Nanobody mutations against ClpS from Mycoplana

Target, the ATP-dependent Clp protease adapter ClpS: MSNKDTAVSPKAAAKLQRPRLYKVILINDDYTPREFVILVLRAVFRMSEDAGYRVMMTAHKMGTCVVVVCARDIAETKATEAVDLAKEAGFPLLFTTEPEG

Starting nanobody, numbered sequentially along the chain and not by an antibody scheme: EVQLVESGGGLVQPGGSLRLSCAASGRTSSIDLMGWFRQAPGQEREFVALINWDGDNADYSDSAKGRFTISRDNAKNTVYLQMNSLKPEDTGVYFCAAFTLGPRLRVYWGQGTQVTVSS

Predicted complex (target, then binder):
């Protein structure tokens, strides 16, 4: 009796799993102007003005707010873009990334 | 693609007032925020005031609140900074900034105008 019906090994099955997603997280600070935070959320993360305001206020109240969950490369690129714009303007605005789950 | 020209700086005694102007030209339709920053000798540039293009929201630094007012005149593509009760620590070069929305967010700076508050 032949037992050569191996279609997928455990390692091959792991390759078929969805890629790990990453959170982009806004960190509250008391120095960056509210209108600038909202502008960055609109420009870099494509939020509406109302959505940007709610994210900013959540970070203000809770210390942090998840902005988006996406592929690692996109999350890191957008977080870096946002922080670099803030540095040019002289603001300490910070976005971090971390794996989801 | 956006040019900013500041004016209105000068020498003033403590307690005096100045009004700064910043005229925007070029691709002004993309401007979302405008405002004022300042830099004293040997210090980093610091935020003073920002206003959204629609004019209904403004942010001020702690040092500016209650003394400075930012405003805009969209017909002239110009923002103003009314500075009252000036103090020697307000001395510095005042830069206008414009933040534009396009394929990516950009900041444009003016050349600066000197404000000196001294006896």
């Amino acid at each position: 009796m032949s037992n050569k019906d191996t279609a997928v090994s455990p390692k091959a099955a792991a390759k078929l799993q969805r890629p790990r997603l990453y959170k982009v997280i806004l960190i509250n600070d008391d120095y960056t102007p509210r209108e600038f935070v909202i502008l960055v959320l609109r420009a870099v993360f494509r939020m509406s003005e109302d959505a940007g305001y709610r994210v900013m206020m959540t970070a203000h109240k809770m210390g942090t707010c998840v902005v988006v969950v996406c592929a690692r490369d996109i999350a890191e690129t957008k977080a870096t873009e946002a922080v670099d714009l803030a540095k040019e303007a002289g603001f300490p605005l910070l976005f971090t990334t971390e794996p989801e789950g | 693609e956006v040019q900013l020209v500041e004016s209105g700086g000068g020498l003033v005694q403590p307690g005096g007032s100045l009004r700064l102007s910043c005229a925007a030209s070029g691709r002004t339709s993309s401007i979302d925020l405008m405002g004022w920053f300042r830099q004293a000798p040997g210090q980093e540039r610091e935020f003073v005031a920002l206003i959204n293009w629609d004019g209904d929201n403004a942010d001020y630094s702690d040092s500016a609140k209650g003394r400075f007012t930012i405003s805009r005149d969209n017909a002239k593509n110009t923002v103003y900074l009314q500075m009252n009760s000036l103090k020697p620590e307000d001395t510095g070069v005042y830069f206008c900034a414009a933040f534009t929305l396009g394929p990516r967010l950009r900041v444009y700076w003016g050349q600066g105008t000197q404000v000196t508050v001294s006896s």

Every structure and outcome here is a computational prediction, and none has been confirmed by experiment.

Problem: The first trial changes the binder's Asp32, in CDR1, to Glu. How does this compare with the starting design?

Solution: It ranks better and becomes the working design. Both side chains lie against the target's Leu39 and form a salt bridge with its Arg42. Glutamate is one carbon longer, which may let it reach the arginine more comfortably. Elsewhere, the binder's Asn52 meets the target's Glu35, and the binder's Phe99 loses touch with the target's Leu39.

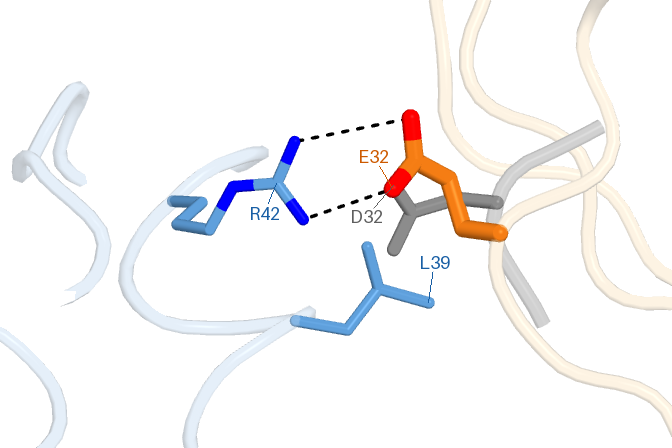
Asp32 to Glu beside the target's Leu39 and Arg42, with the old side chain gray, the new one orange and target residues blue. Dashes in these pictures mark polar contacts in a single prediction; the text goes by what most predictions agree on, which may be fewer bonds.

Problem: What happens when the binder's Trp53, in CDR2, is mutated to Arg?

Solution: The rank is about the same, and the working design keeps Trp53. Neither side chain makes lasting contact with the target, which probably explains why so different a residue is tolerated. The binder's Asn52 leaves the target's Glu35 at no evident cost, so that contact seems to matter little.

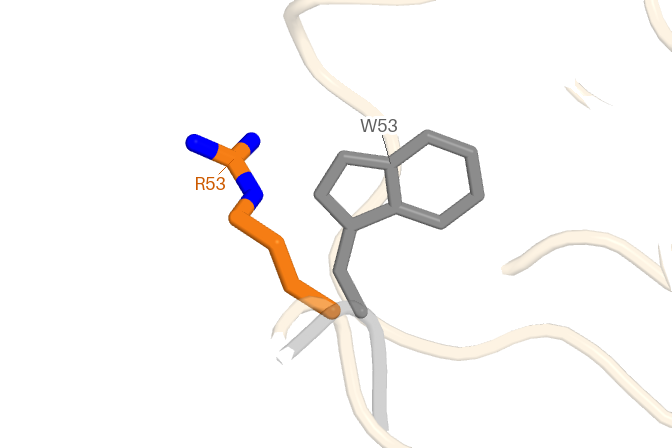
Trp53 to Arg, with no target residue near enough to be drawn.

Problem: The binder's Glu32 is changed to Ala. Where does this variant rank?

Solution: It ranks lower, so Glu32 stays. Alanine cannot form the salt bridge with the target's Arg42 and only grazes its Leu39, although the binder's Phe99 regains contact with that leucine. Position 32 appears to benefit from negative charge, from length, or from both.

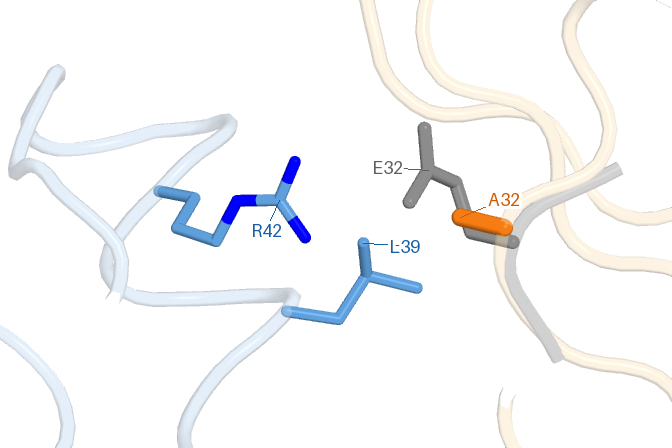
Glu32 to Ala, shown with the target's Leu39 and Arg42.

Problem: In CDR3, the binder's Gly102 is mutated to Thr. What is the effect?

Solution: The ranking is essentially unchanged, and Gly102 is retained. Neither residue engages the target consistently. The binder's Leu105 picks up the target's Val40, while the contact between binder Asn52 and target Glu35 drops out. The loop seems to accept a side chain here without profiting from it.

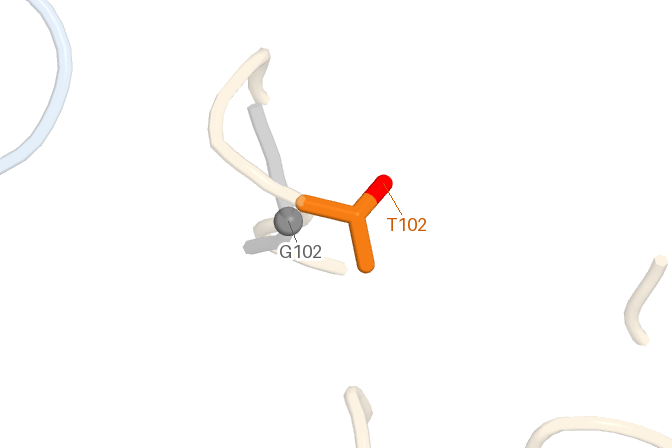
Gly102 to Thr, with no target residue within drawing range.

Problem: This trial combines the binder's Leu33 to Asp, in CDR1, with Leu105 to Gly, in CDR3. How does the pair fare?

Solution: It ranks far worse and is discarded. The variant cannot be placed reliably on the target, so only the old contacts can guide an explanation. Leu33 rests against the target's Glu35, Phe36 and Leu39, and Leu105 against its Leu39, Ala43 and Leu85. Aspartate would bring negative charge to a largely nonpolar spot beside a glutamate, and glycine removes a hydrophobic side chain altogether. Either could contribute.

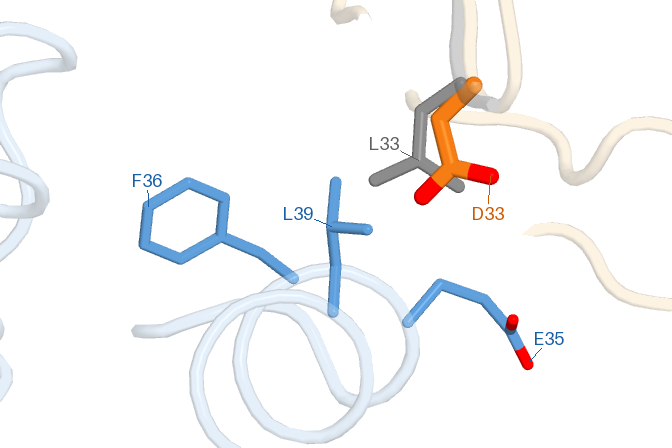
Leu33 to Asp, laid onto the earlier design's pose, with the target's Glu35, Phe36 and Leu39.

Problem: In the binder's CDR2, Leu50 goes to Phe and Asp59 to Gln. What follows?

Solution: The variant ranks much lower, and neither mutation is kept. Phe50 retains the leucine's contact with the target's Pro33 and adds its Phe91. Gln59, like the aspartate, touches the target's Pro33 and Arg34 and hydrogen-bonds to the backbone of Arg34 and Glu35. Only the apparently dispensable contact from binder Asn52 to target Glu35 disappears, so the contacts do not explain the drop. The ring may crowd the site, or a neutral amide may accept backbone hydrogen bonds less well than a carboxylate, but the trial cannot separate these possibilities.

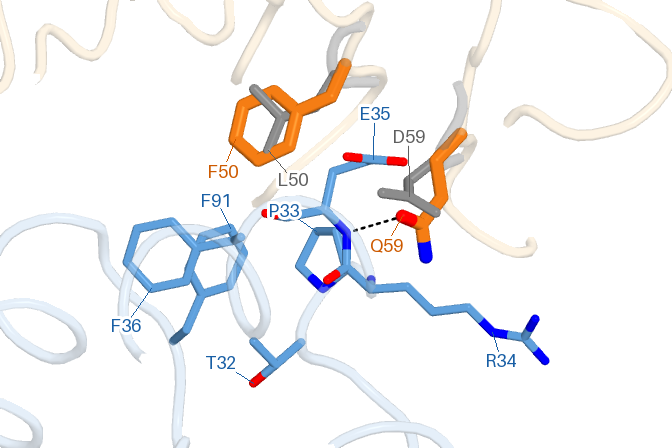
Asp59 to Gln and Leu50 to Phe, with the target's Thr32, Pro33, Arg34, Glu35, Phe36 and Phe91.

Problem: How does the design respond to the binder's Asn57 to Leu, in CDR2, together with Leu105 to Gly?

Solution: It ranks worse, leaving the working design as it is. Leu57 meets the target's Glu35 just as asparagine does, but Gly105 loses the target's Leu39 and scarcely reaches Ala43 and Leu85. The binder's Phe99, Leu101 and Arg104 gain contacts with the target's Leu39, Arg42 and Glu81, respectively, while binder Asn52 leaves target Glu35 and binder Asp59 no longer nestles against target Arg34. Lost hydrophobic packing at 105 is a plausible cause, though Leu57 may share the blame.

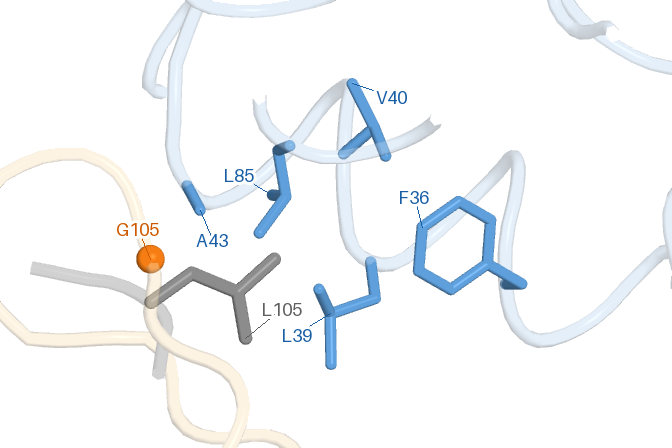
Leu105 to Gly, facing the target's Phe36, Leu39, Val40, Ala43 and Leu85.

Problem: The binder's Asn57 is changed to Arg, and its Phe99, in CDR3, to Lys. Where does that leave the design?

Solution: It ranks far lower and is set aside. No dependable binding position emerges. In the working design, Asn57 touches the target's Glu35, and Phe99 sits against its Phe36 and Ala89. Arginine might in principle pair with the glutamate, whereas lysine replaces an aromatic ring with a charge on a nonpolar surface. That makes Lys99 the likelier problem, although neither mutation is tested alone.

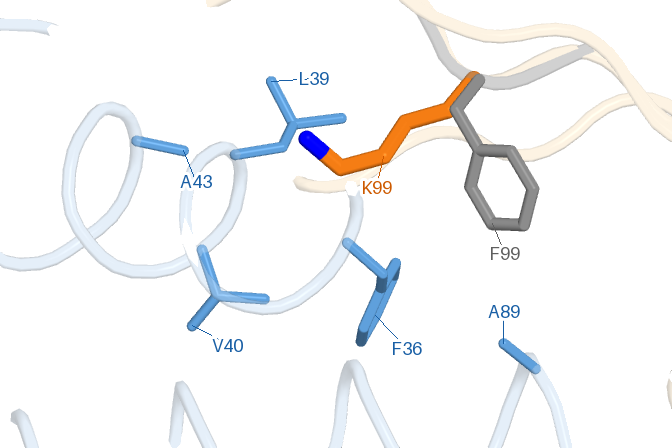
Phe99 to Lys, laid onto the earlier design's pose, with the target's Phe36, Leu39, Val40, Ala43 and Ala89.

Problem: Two neighbors in the binder's CDR3 change together, Arg106 to Thr and Val107 to Leu. What is the outcome?

Solution: This variant ranks higher, and both mutations join Glu32 in the working design. Position 106 has no persistent target contact as either residue. Val107 also has none in the preceding working design, but Leu107 reaches the target's Glu88 and Ala89. The longer hydrophobic side chain offers a reasonable explanation, though an indirect effect of Thr106 cannot be excluded.

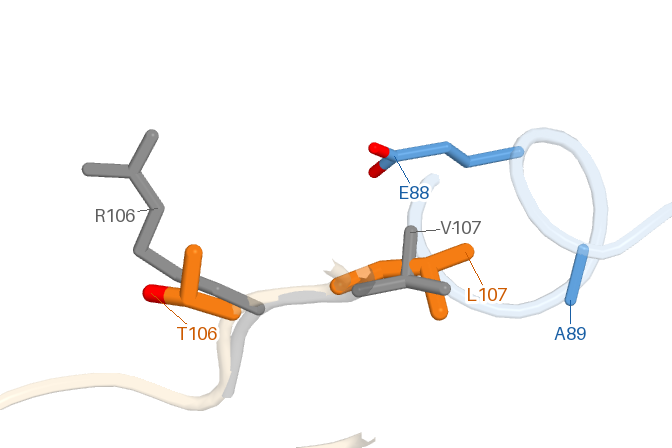
Val107 to Leu and Arg106 to Thr, with the target's Glu88 and Ala89.

Problem: What does mutating the binder's Leu107 to Phe do?

Solution: The two designs rank about level, so Leu107 remains. The ring keeps the target's Glu88 and Ala89 and extends to its Phe36 and Leu85, while the binder's Leu101 gains the target's Leu39. There is apparently room for a larger residue, but the added contacts bring no clear predicted benefit.

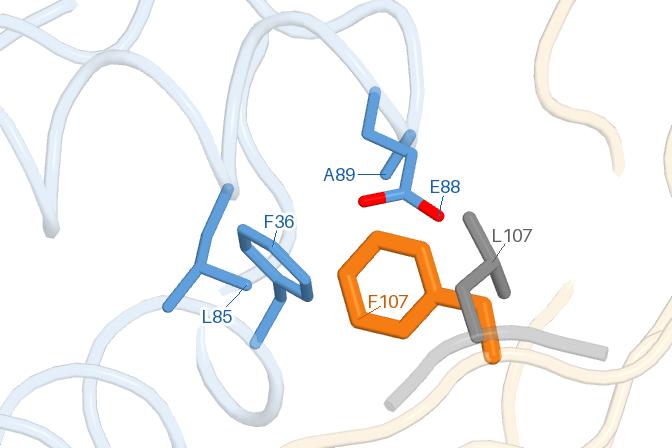
Leu107 to Phe among the target's Phe36, Leu85, Glu88 and Ala89.

Problem: The binder's Leu33 is mutated to Phe. How does it rank?

Solution: It ranks far worse, and Leu33 is kept. Phenylalanine still touches the target's Glu35 and Leu39 but misses Phe36, which leucine reaches. The binder's Asn52 and Asp59 also lose their side-by-side packing with the target's Glu35 and Arg34, respectively. A bulky, flat ring may fit poorly here and disturb nearby CDR2, which suggests that being hydrophobic is not enough at this position.

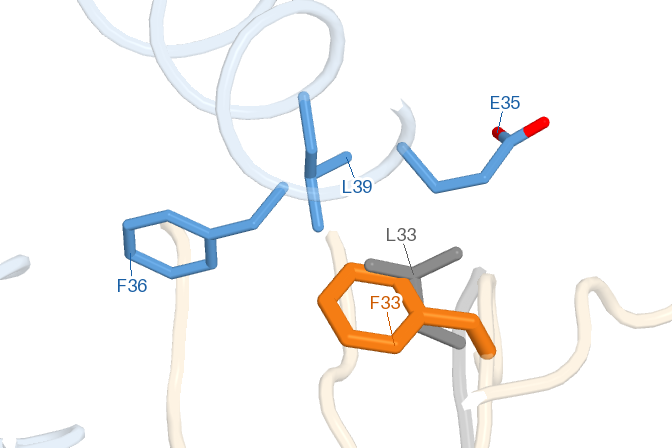
Leu33 to Phe, next to the target's Glu35, Phe36 and Leu39.

Problem: And if the binder's Leu107 is changed to Ile?

Solution: The rank hardly moves, and the working design keeps leucine. Isoleucine contacts the same target residues, Glu88 and Ala89. With leucine, isoleucine and phenylalanine all comparable, this position seems tolerant of shape among the larger hydrophobic residues.

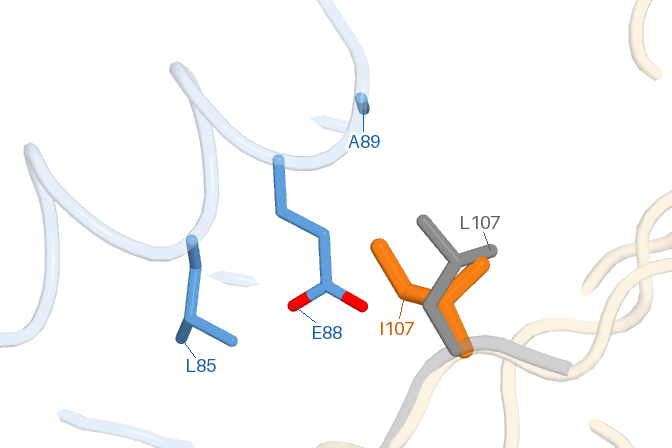
Leu107 to Ile, with the target's Leu85, Glu88 and Ala89.

Problem: This trial pairs the binder's Glu32 to Lys with Leu105 to Phe. What results?

Solution: The pair ranks lower and is not carried forward. Lys32 still lies along the target's Leu39, but the salt bridge gives way to a positive charge near the target's positive Arg42. Phe105 keeps the target's Leu39, Ala43 and Leu85 and adds Phe36, and the binder's Asn52 forms a hydrogen bond to the target's Glu35. The charge reversal is the likelier cause, in keeping with the Ala32 result, and the effect of Phe105 alone remains unknown.

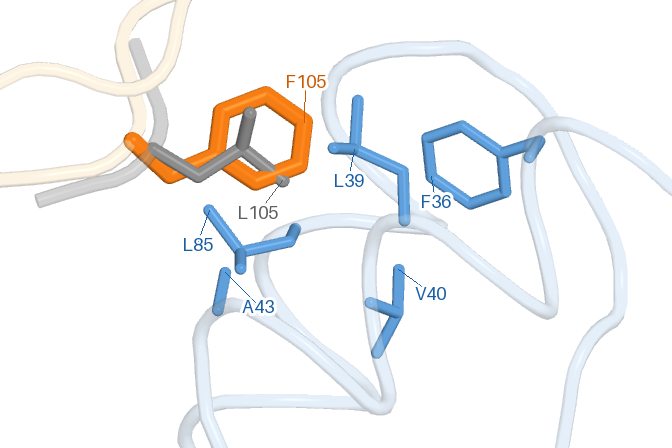
Leu105 to Phe, with the target's Phe36, Leu39, Val40, Ala43 and Leu85.

Problem: Within the binder's CDR3, Leu101 goes to Lys and Leu105 to Ala. How does this compare?

Solution: It ranks worse, so both leucines stay. Leu101 rests on the target's Ala43, which lysine only brushes. Ala105 gives up the target's Leu39, Ala43 and Leu85 and instead makes a backbone hydrogen bond to its Glu81. The binder's Arg104 also meets that glutamate, and binder Asp59 settles against target Glu35. These contacts between polar groups apparently fail to replace the lost hydrophobic ones, though the cost cannot be divided between the mutations.

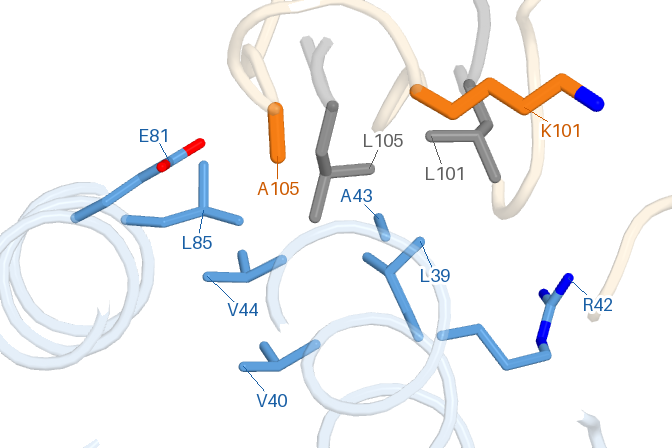
Leu105 to Ala and Leu101 to Lys, with target residues including Leu39, Ala43, Glu81 and Leu85.

Problem: What is the effect of the binder's Leu33 to Asn?

Solution: The design ranks lower, and Leu33 again stays. Asparagine loses the target's Phe36 and makes only glancing contact with its Glu35 and Leu39, while the binder's Leu50 now reaches that phenylalanine. A polar side chain probably covers this mostly nonpolar spot poorly. Together with the Phe33 result, this suggests that both shape and hydrophobic character count.

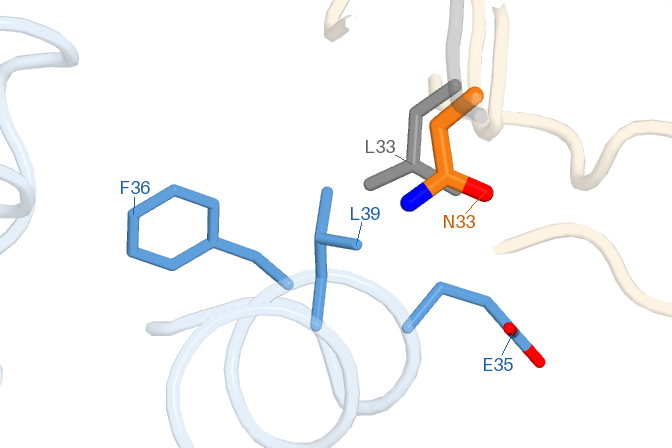
Leu33 to Asn, shown with the target's Glu35, Phe36 and Leu39.

Problem: The binder's Phe99 is mutated to Trp. How does the variant fare?

Solution: It ranks better and becomes the working design. In the preceding design, Phe99 touches the target's Phe36, Leu39 and Ala89. Tryptophan keeps these and extends to the target's Phe91. Its larger ring system probably covers more of the hydrophobic surface between the target's helices and the adjoining loop.

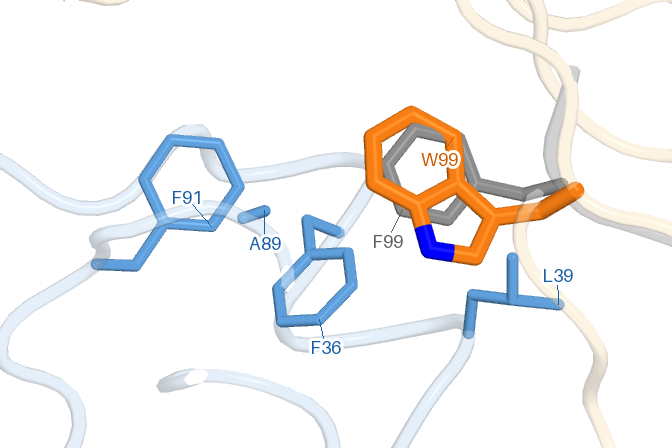
Phe99 to Trp, with the target's Phe36, Leu39, Ala89 and Phe91.

This last working design is the best overall. It carries Asp32 to Glu, Phe99 to Trp, Arg106 to Thr and Val107 to Leu, ranks far higher than the starting nanobody, and has an interface predicted with confidence.

Final sequence: EVQLVESGGGLVQPGGSLRLSCAASGRTSSIELMGWFRQAPGQEREFVALINWDGDNADYSDSAKGRFTISRDNAKNTVYLQMNSLKPEDTGVYFCAAWTLGPRLTLYWGQGTQVTVSS

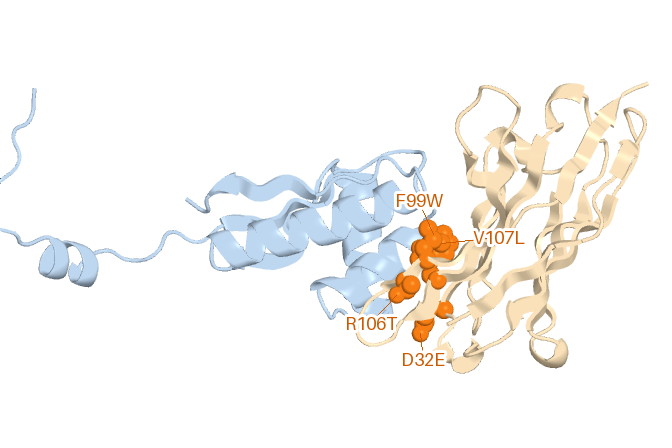
The whole final complex, with the target pale blue, the binder pale orange and side chains that differ from the start as orange spheres.

The predictions favor a binder that covers the target's hydrophobic surface at Phe36, Leu39, Ala43, Leu85, Ala89 and Phe91. On the binder, that means tryptophan at 99, leucine at 33, and leucine, isoleucine or phenylalanine at 107. Leucines at 101 and 105 also appear worth keeping, although they change only in paired mutations. The binder's framework residues Phe37 and Phe47 meet the target's Phe91 but are untested.

Around this surface, the predictions favor binder Glu32 opposite target Arg42. They also support retaining binder Leu50 against target Pro33 and binder Asp59 hydrogen-bonded to the backbone of target Arg34 and Glu35, since replacing them together is costly. Binder positions 53 and 102 offer no gain with the residues tried.

The predictions argue against an aromatic or polar residue at binder position 33 and against losing the acid at 32. Less certainly, they disfavor lysine at 99 or 101 and very small residues at 105. Extra contacts alone do not assure a higher rank, and side chains whose size and chemistry match their own part of the target are expected to serve best.